Interviewer: The target is the CinA C-terminal domain-containing protein from an Oscillospiraceae bacterium: MNNKTYETSAAAVALLKDNGFTVAVAESCTGGLLSSYLTAVPGVSAVYELGVTSYSCRIKNKILGVKEETLDAFGAVSENTAREMAEGVRQKAGSDIGLSVTGVAGPDDSEGHAPGLVFIAAADKGGTRVKKLNIDPINRETVRETAVKAVLELLIKTVEEVAK

The starting binder is: GIDDIDQSAPERRFLAKLLVDRDGKLDPYIFNADAPGARDRVIAKARELRREARPSDRLRIILVMRLPDGREIRQVLVER

This is the structural model for those sequences.
Amino acid sequence: MNNKTYETSAAAVALLKDNGFTVAVAESCTGGLLSSYLTAVPGVSAVYELGVTSYSCRIKNKILGVKEETLDAFGAVSENTAREMAEGVRQKAGSDIGLSVTGVAGPDDSEGHAPGLVFIAAADKGGTRVKKLNIDPINRETVRETAVKAVLELLIKTVEEVAK
Amino acid sequence: GIDDIDQSAPERRFLAKLLVDRDGKLDPYIFNADAPGARDRVIAKARELRREARPSDRLRIILVMRLPDGREIRQVLVER
Repeated sequence: MNNKTYETSAAAVALLKDNGFTVAVAESCTGGLLSSYLTAVPGVSAVYELGVTSYSCRIKNKILGVKEETLDAFGAVSENTAREMAEGVRQKAGSDIGLSVTGVAGPDDSEGHAPGLVFIAAADKGGTRVKKLNIDPINRETVRETAVKAVLELLIKTVEEVAK
Repeated sequence: GIDDIDQSAPERRFLAKLLVDRDGKLDPYIFNADAPGARDRVIAKARELRREARPSDRLRIILVMRLPDGREIRQVLVER
């Protein structure tokens, strides 16, 4: 576990606790790594509701409610799918915030995309913020770790904005 | 410039981003600042993006370094 990533996760959890917000996460390419960093923080059970790791389009549709039309038109690695994953996990958990990450960790391409293309999103009562990332694709492990760092950054910003 | 990227931030960098603004269109490139050779990879990508831009493009490449505490450090590498 990376110390800087853990420190950021602890800061995010503390911020969630301080504001009384709950969070749920929908992962794909990170494979549970985001949930692992969050749940490593003592006391996270007060704020963490649900983690879903969804690898197939069928399960994204069935469990997270990602529309078949979205998957057909844009694929699993897209802004639209990231948005719907975050919104879907938020609705399913009844949490204040829903997070998502979908992308290509590598080493193989997926959906015609090279490793490093990742979309992340944070959904809250006011809407959903989505970011496209062109991550430096050193290797699968680094892409996954970098994506987690970026999602934790997005979570902190989202909590700060919602709390204002 | 590209060759004088500041490495001296007192809190170790968490992520490095190149924000490429070409005629108002932003496109972010994200680097794990902890990865071996991160500085060289950021430099190489910035040079690649500069080479790919047309001379007539209004181009701004901004290095953004995000610290673990959420603070940002920004450095303009290219502006034309």

Designer: All structures and binding effects here are predictions, not experimental findings.

Interviewer: With binder leucine 15 to isoleucine and phenylalanine 31 to asparagine, does binding match, exceed or fall short of the start?

Designer: It is predicted to fall short, so both are dropped. Originally, these strand residues touch target Lys149 and Asp136, respectively. The variant has no reliable pose, and neither mutation can be blamed alone.

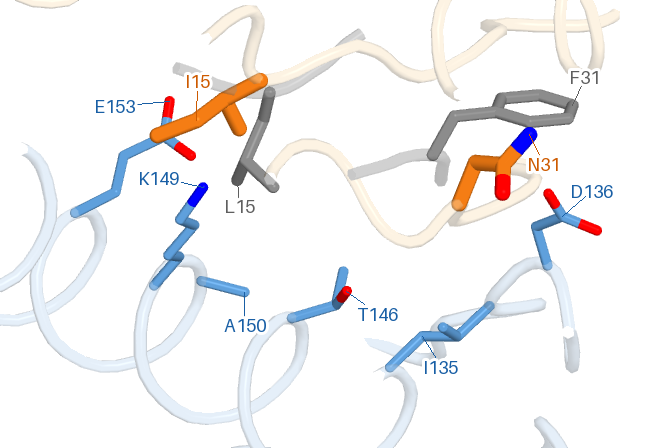
Leucine 15 to isoleucine and phenylalanine 31 to asparagine, overlaid on the earlier pose near target Lys149 and Asp136, with old side chains gray, new ones orange and target residues blue. Dashes in these pictures mark polar contacts in a single prediction; a bond that most other predictions lack is treated as absent in the text.

Interviewer: Does arginine 41 to lysine compromise recognition of the target?

Designer: Yes, predicted recognition suffers, so arginine stays. From the binder's first helix, it touches target Ile138 and forms a salt bridge with Asp136. Lysine keeps the charge but yields no trustworthy pose, suggesting that arginine's reach or shape matters.

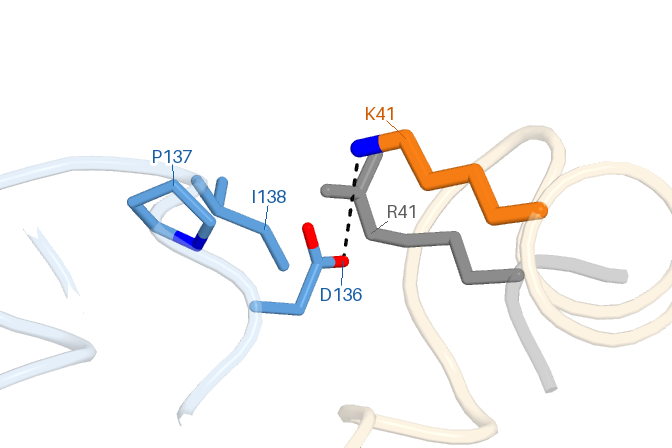
Arginine 41 to lysine, near target Asp136 and Ile138.

Interviewer: Does phenylalanine 14 to tyrosine weaken binding?

Designer: No, modelled binding looks unaffected, and phenylalanine stays. On the binder's first strand, it touches target Lys4, Thr5, Thr8 and Lys149. Tyrosine keeps only Lys4, so the contacts don't explain the tie.

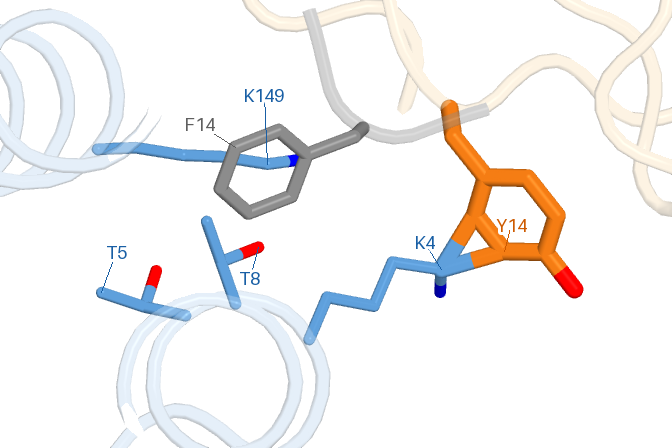
Phenylalanine 14 to tyrosine, near target Lys4, Thr8 and Lys149.

Interviewer: Is proline 28 to glutamate affinity-enhancing, affinity-reducing or affinity-neutral?

Designer: Affinity-enhancing in the prediction, making this the running best. This second-strand position keeps its backbone hydrogen bonding to target Asn134 and adds a salt bridge to Lys131, which probably explains the gain.

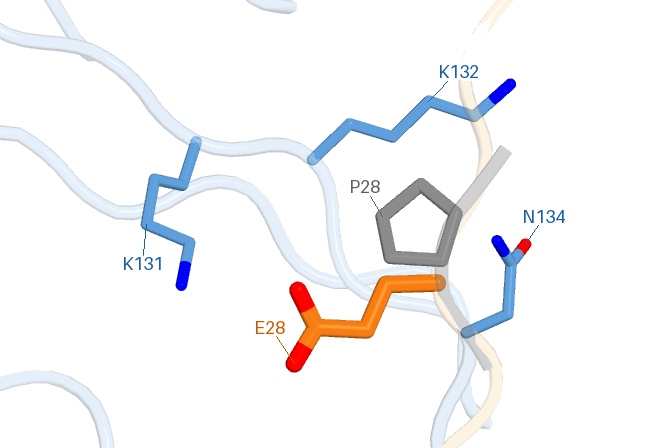
Proline 28 to glutamate, near target Lys131 and Asn134.

Interviewer: How does phenylalanine 14 to leucine with arginine 66 to valine compare with the running best?

Designer: It exceeds it in predicted binding, and both carry forward. Binder Leu14 keeps touching target Lys4 but loses Lys149. On the third strand, Val66 gives up a salt bridge to target Glu153 but removes a positive charge near Lys149. Less repulsion may help, though this trial isolates neither mutation.

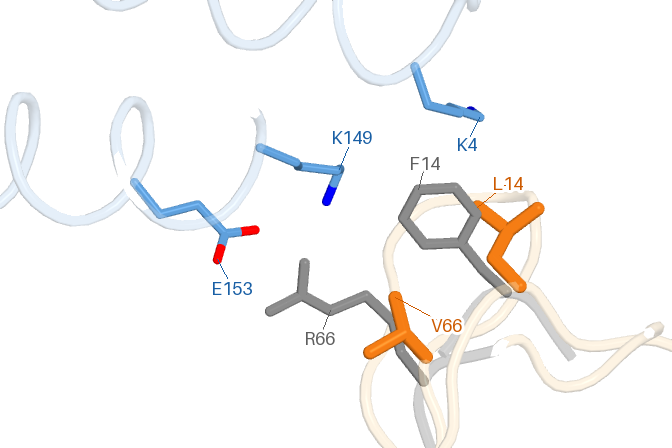
Phenylalanine 14 to leucine and arginine 66 to valine, near target Lys4, Lys149 and Glu153.

Interviewer: Do tyrosine 29 to leucine and arginine 41 to histidine compromise recognition?

Designer: No, computed recognition is about the same, and neither is kept. The pose shifts, with leucine still against target Asn134. Histidine trades the salt bridge to target Asp136 for a hydrogen bond and touches Ile138, which may compensate.

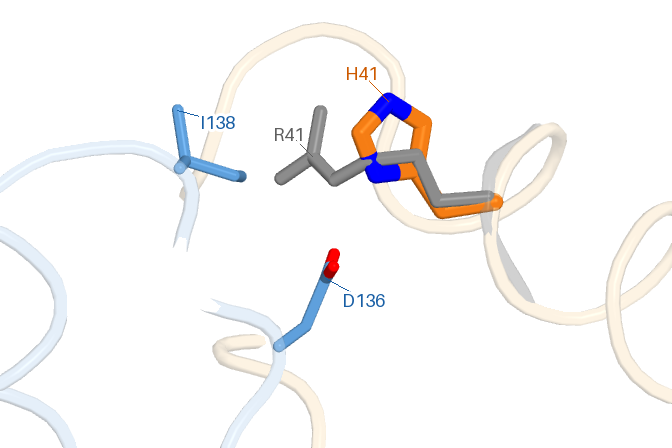
Arginine 41 to histidine near target Asp136 and Ile138, with the old binder overlaid on the new pose.

Interviewer: Do leucine 14 to tyrosine and phenylalanine 31 to glutamine weaken binding?

Designer: Yes, predicted binding falls sharply, so both are rejected. Binder Tyr14 loses leucine's contact with target Lys4 and finds no steady replacement, while Gln31 still meets target Asp136.

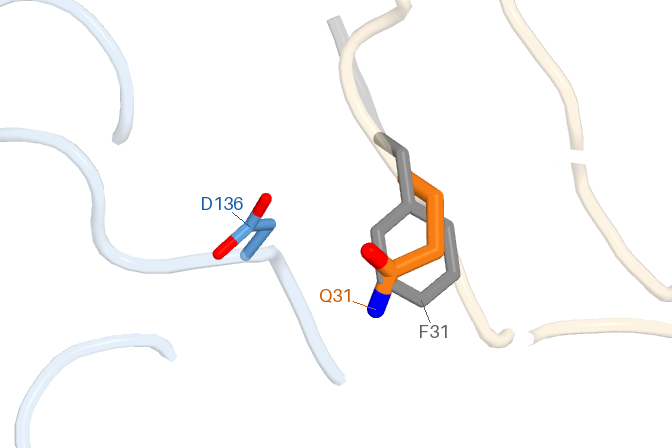
Phenylalanine 31 to glutamine, beside target Asp136.

Interviewer: How would you categorise tyrosine 29 to serine?

Designer: As affinity-reducing in the model, so tyrosine stays. Its ring rests against target Asn134, which serine hardly reaches. Since leucine was tolerated in a paired trial, bulk may be what counts.

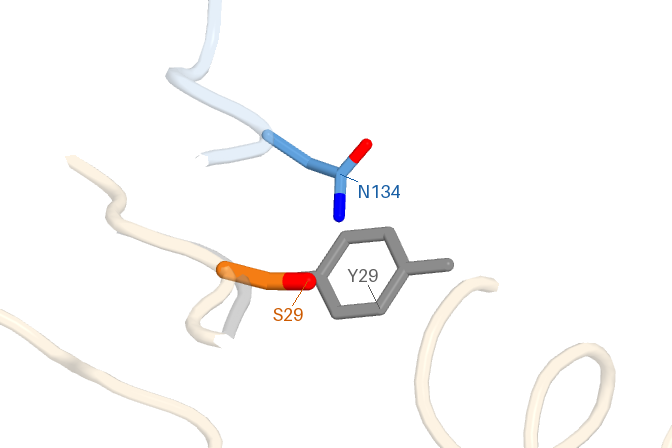
Tyrosine 29 to serine, beside target Asn134.

Interviewer: Does phenylalanine 31 to glutamine alone match, exceed or fall short of the running best?

Designer: Its predicted binding falls short, and it is dropped. Glutamine still touches target Asp136, but perhaps fits less well than a flat ring. The milder loss suggests that binder Tyr14 added harm in the earlier pair.

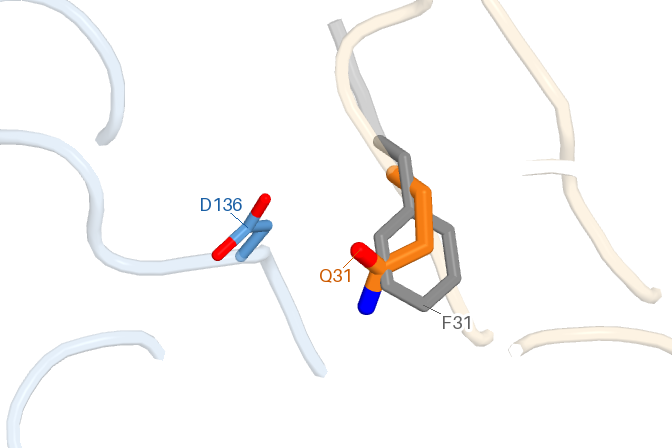
Phenylalanine 31 to glutamine, beside target Asp136.

Interviewer: Does phenylalanine 31 to glycine compromise recognition?

Designer: Yes, severely in the prediction, so phenylalanine remains. Contact with target Asp136 almost vanishes, and binder Arg41 stops nestling against that residue. Glycine's flexibility may also loosen the strand.

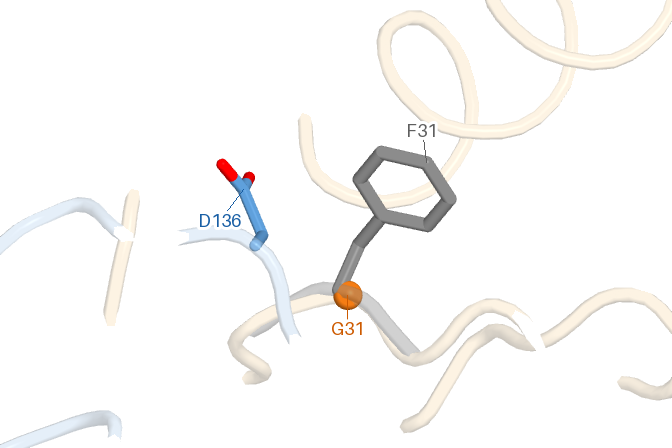
Phenylalanine 31 to glycine, beside target Asp136.

Interviewer: Does aspartate 69 to serine weaken binding?

Designer: No, computed binding looks unaffected, and aspartate stays. Neither residue makes lasting target contact from this binder loop.

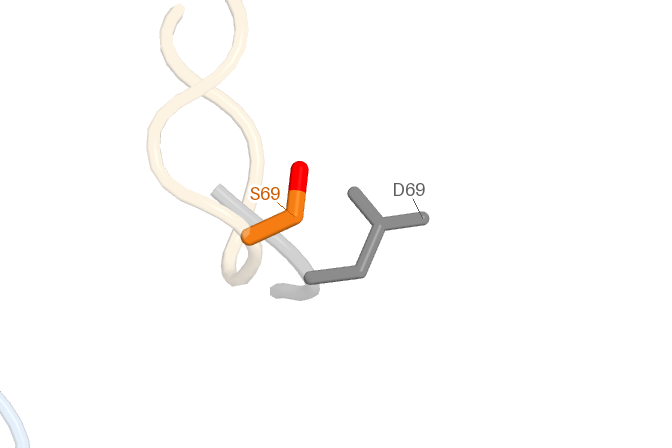
Aspartate 69 to serine, with no target residue close enough to draw.

Interviewer: Which category fits isoleucine 30 to valine?

Designer: Strongly affinity-enhancing, by prediction, and it becomes the running best. Valine keeps the backbone hydrogen bonds to target Asn134 and Asp136 and the contact with Leu133, while exchanging Thr146 for Ile135. The pose shifts, and binder Leu14 gains contact with target Thr8 and a backbone hydrogen bond to Lys149. The smaller side chain may let the binder seat better.

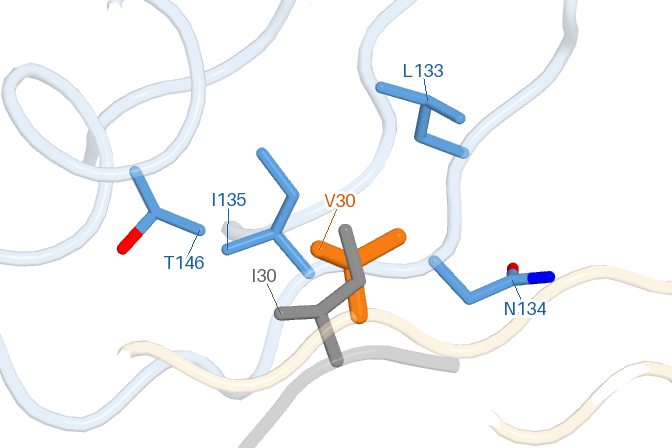
Isoleucine 30 to valine, near target Leu133, Ile135 and Thr146.

Interviewer: With arginine 13 to serine and asparagine 32 to aspartate, is binding retained, exceeded or reduced?

Designer: Retained in the model, and this pair is not adopted. Binder loop position 13 keeps its backbone hydrogen bond to target Lys4. On the second strand, Asp32 trades hydrogen bonds with target Thr146 and Lys149 for a salt bridge to Lys149, possibly an even exchange.

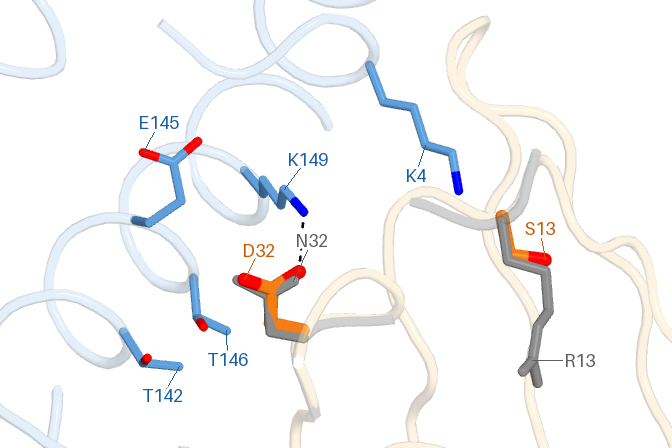
Arginine 13 to serine and asparagine 32 to aspartate, near target Lys4, Thr146 and Lys149.

Interviewer: Do proline 10 to leucine and asparagine 32 to aspartate compromise recognition?

Designer: No, predicted recognition improves, and both join the running best. Binder Asp32 again forms the salt bridge, and this time also lies against target Lys149. Loop position 10 has no steady target contact before or after, so any contribution is probably indirect. Neither mutation earns sole credit.

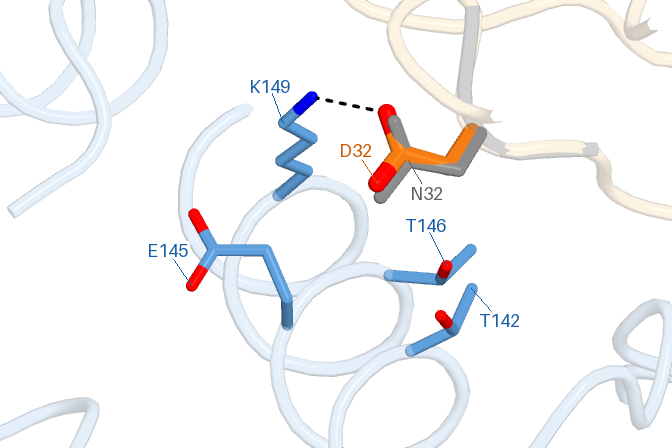
Asparagine 32 to aspartate, near target Thr146 and Lys149.

Interviewer: Does leucine 14 to glycine weaken binding?

Designer: Yes, the predicted loss is large, so leucine stays. It fits against target Lys4, Thr8 and Lys149, whereas glycine only grazes Lys149. Binder Asp34 also loses its hydrogen bond to target Asn2, suggesting that leucine steadies the surrounding patch.

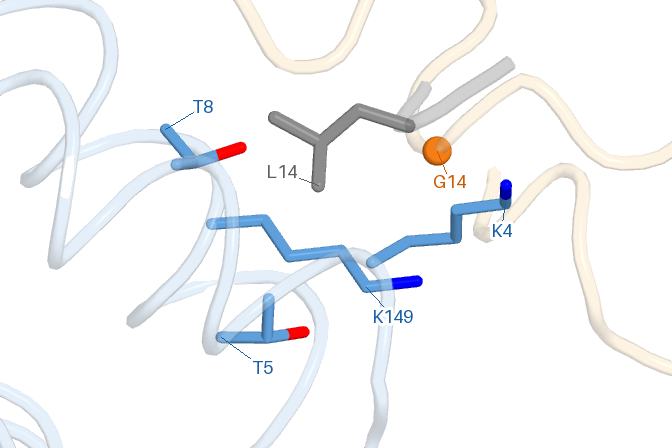
Leucine 14 to glycine, near target Lys4, Thr8 and Lys149.

Interviewer: How would you categorise glutamate 28 to threonine with valine 30 to asparagine?

Designer: As affinity-reducing in the prediction, so neither is kept. Backbone pairing survives, but binder Thr28 loses the salt bridge to target Lys131 and contact with Leu133. Asn30 puts a polar amide against the target's hydrophobic Leu133 and Ile135. Either could be costly.

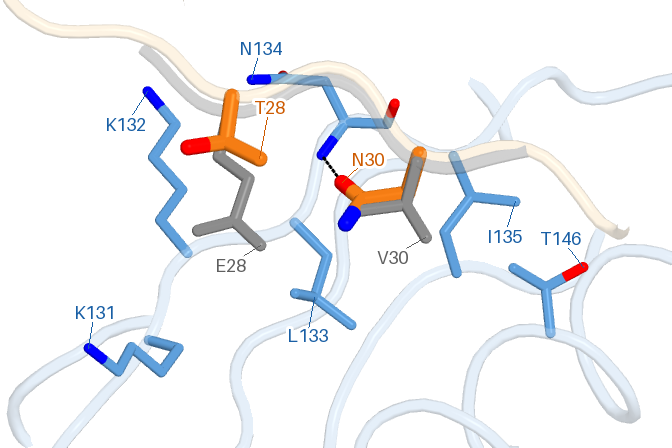
Glutamate 28 to threonine and valine 30 to asparagine, near target Lys131, Leu133 and Ile135.

Interviewer: How does leucine 14 to glutamine with valine 30 to threonine compare with the running best?

Designer: Its modelled binding falls far short, and both are dropped. Binder Gln14 adds hydrogen bonds to target Thr8 and the Lys4 backbone, while Thr30 keeps target Ile135 but loses Leu133 and Thr146. The new bonds apparently cannot make up for lost nonpolar contact, though the mutations aren't separated.

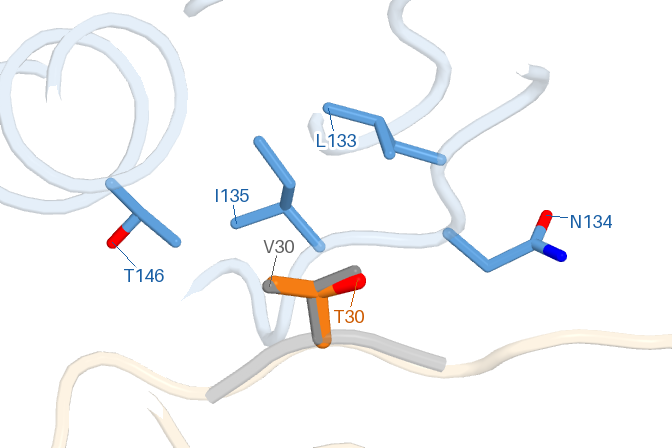
Valine 30 to threonine, near target Leu133, Ile135 and Thr146.

Interviewer: Does aspartate 34 to glutamate weaken binding?

Designer: No, predicted binding looks unaffected, and aspartate stays. From this binder loop, either acid hydrogen-bonds to target Asn2 and forms salt bridges with Lys4 and Lys149, so the extra length seems unimportant.

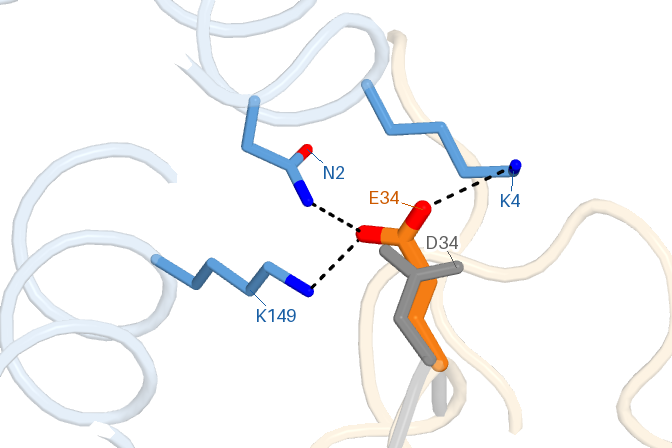
Aspartate 34 to glutamate, near target Asn2, Lys4 and Lys149.

Interviewer: Which design is best overall?

Designer: The one carrying Leu10, Leu14, Glu28, Val30, Asp32 and Val66. Its interface is confidently modelled, and it is predicted to bind far better than the start: GIDDIDQSALERRLLAKLLVDRDGKLDEYVFDADAPGARDRVIAKARELRREARPSDRLRIILVMVLPDGREIRQVLVER

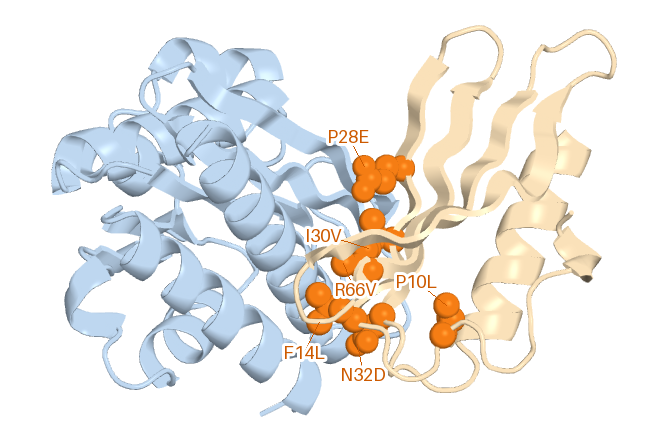
The final complex, with the target pale blue, the binder pale orange and side chains that differ from the start as orange spheres.

Interviewer: What does this target want from a binder?

Designer: The predictions favor a strand that pairs with the backbone of target Asn134 and Asp136. Along it, they prefer glutamate at 28 for target Lys131, a bulky residue at 29, a compact hydrophobic valine at 30 for target Leu133 and Ile135, and phenylalanine at 31 against target Asp136. Binder Arg41 also engages that aspartate.

Around target Lys4 and Lys149, they favor leucine at binder position 14 and acids at 32 and 34, though Asp32, like Leu10 and Val66, is supported only in combination. They argue against glycine at 14 or 31, serine at 29, glutamine at 31 and lysine at 41. Less certainly, they also disfavor polar replacements for Leu14 or Val30, and a positive charge beside target Lys149.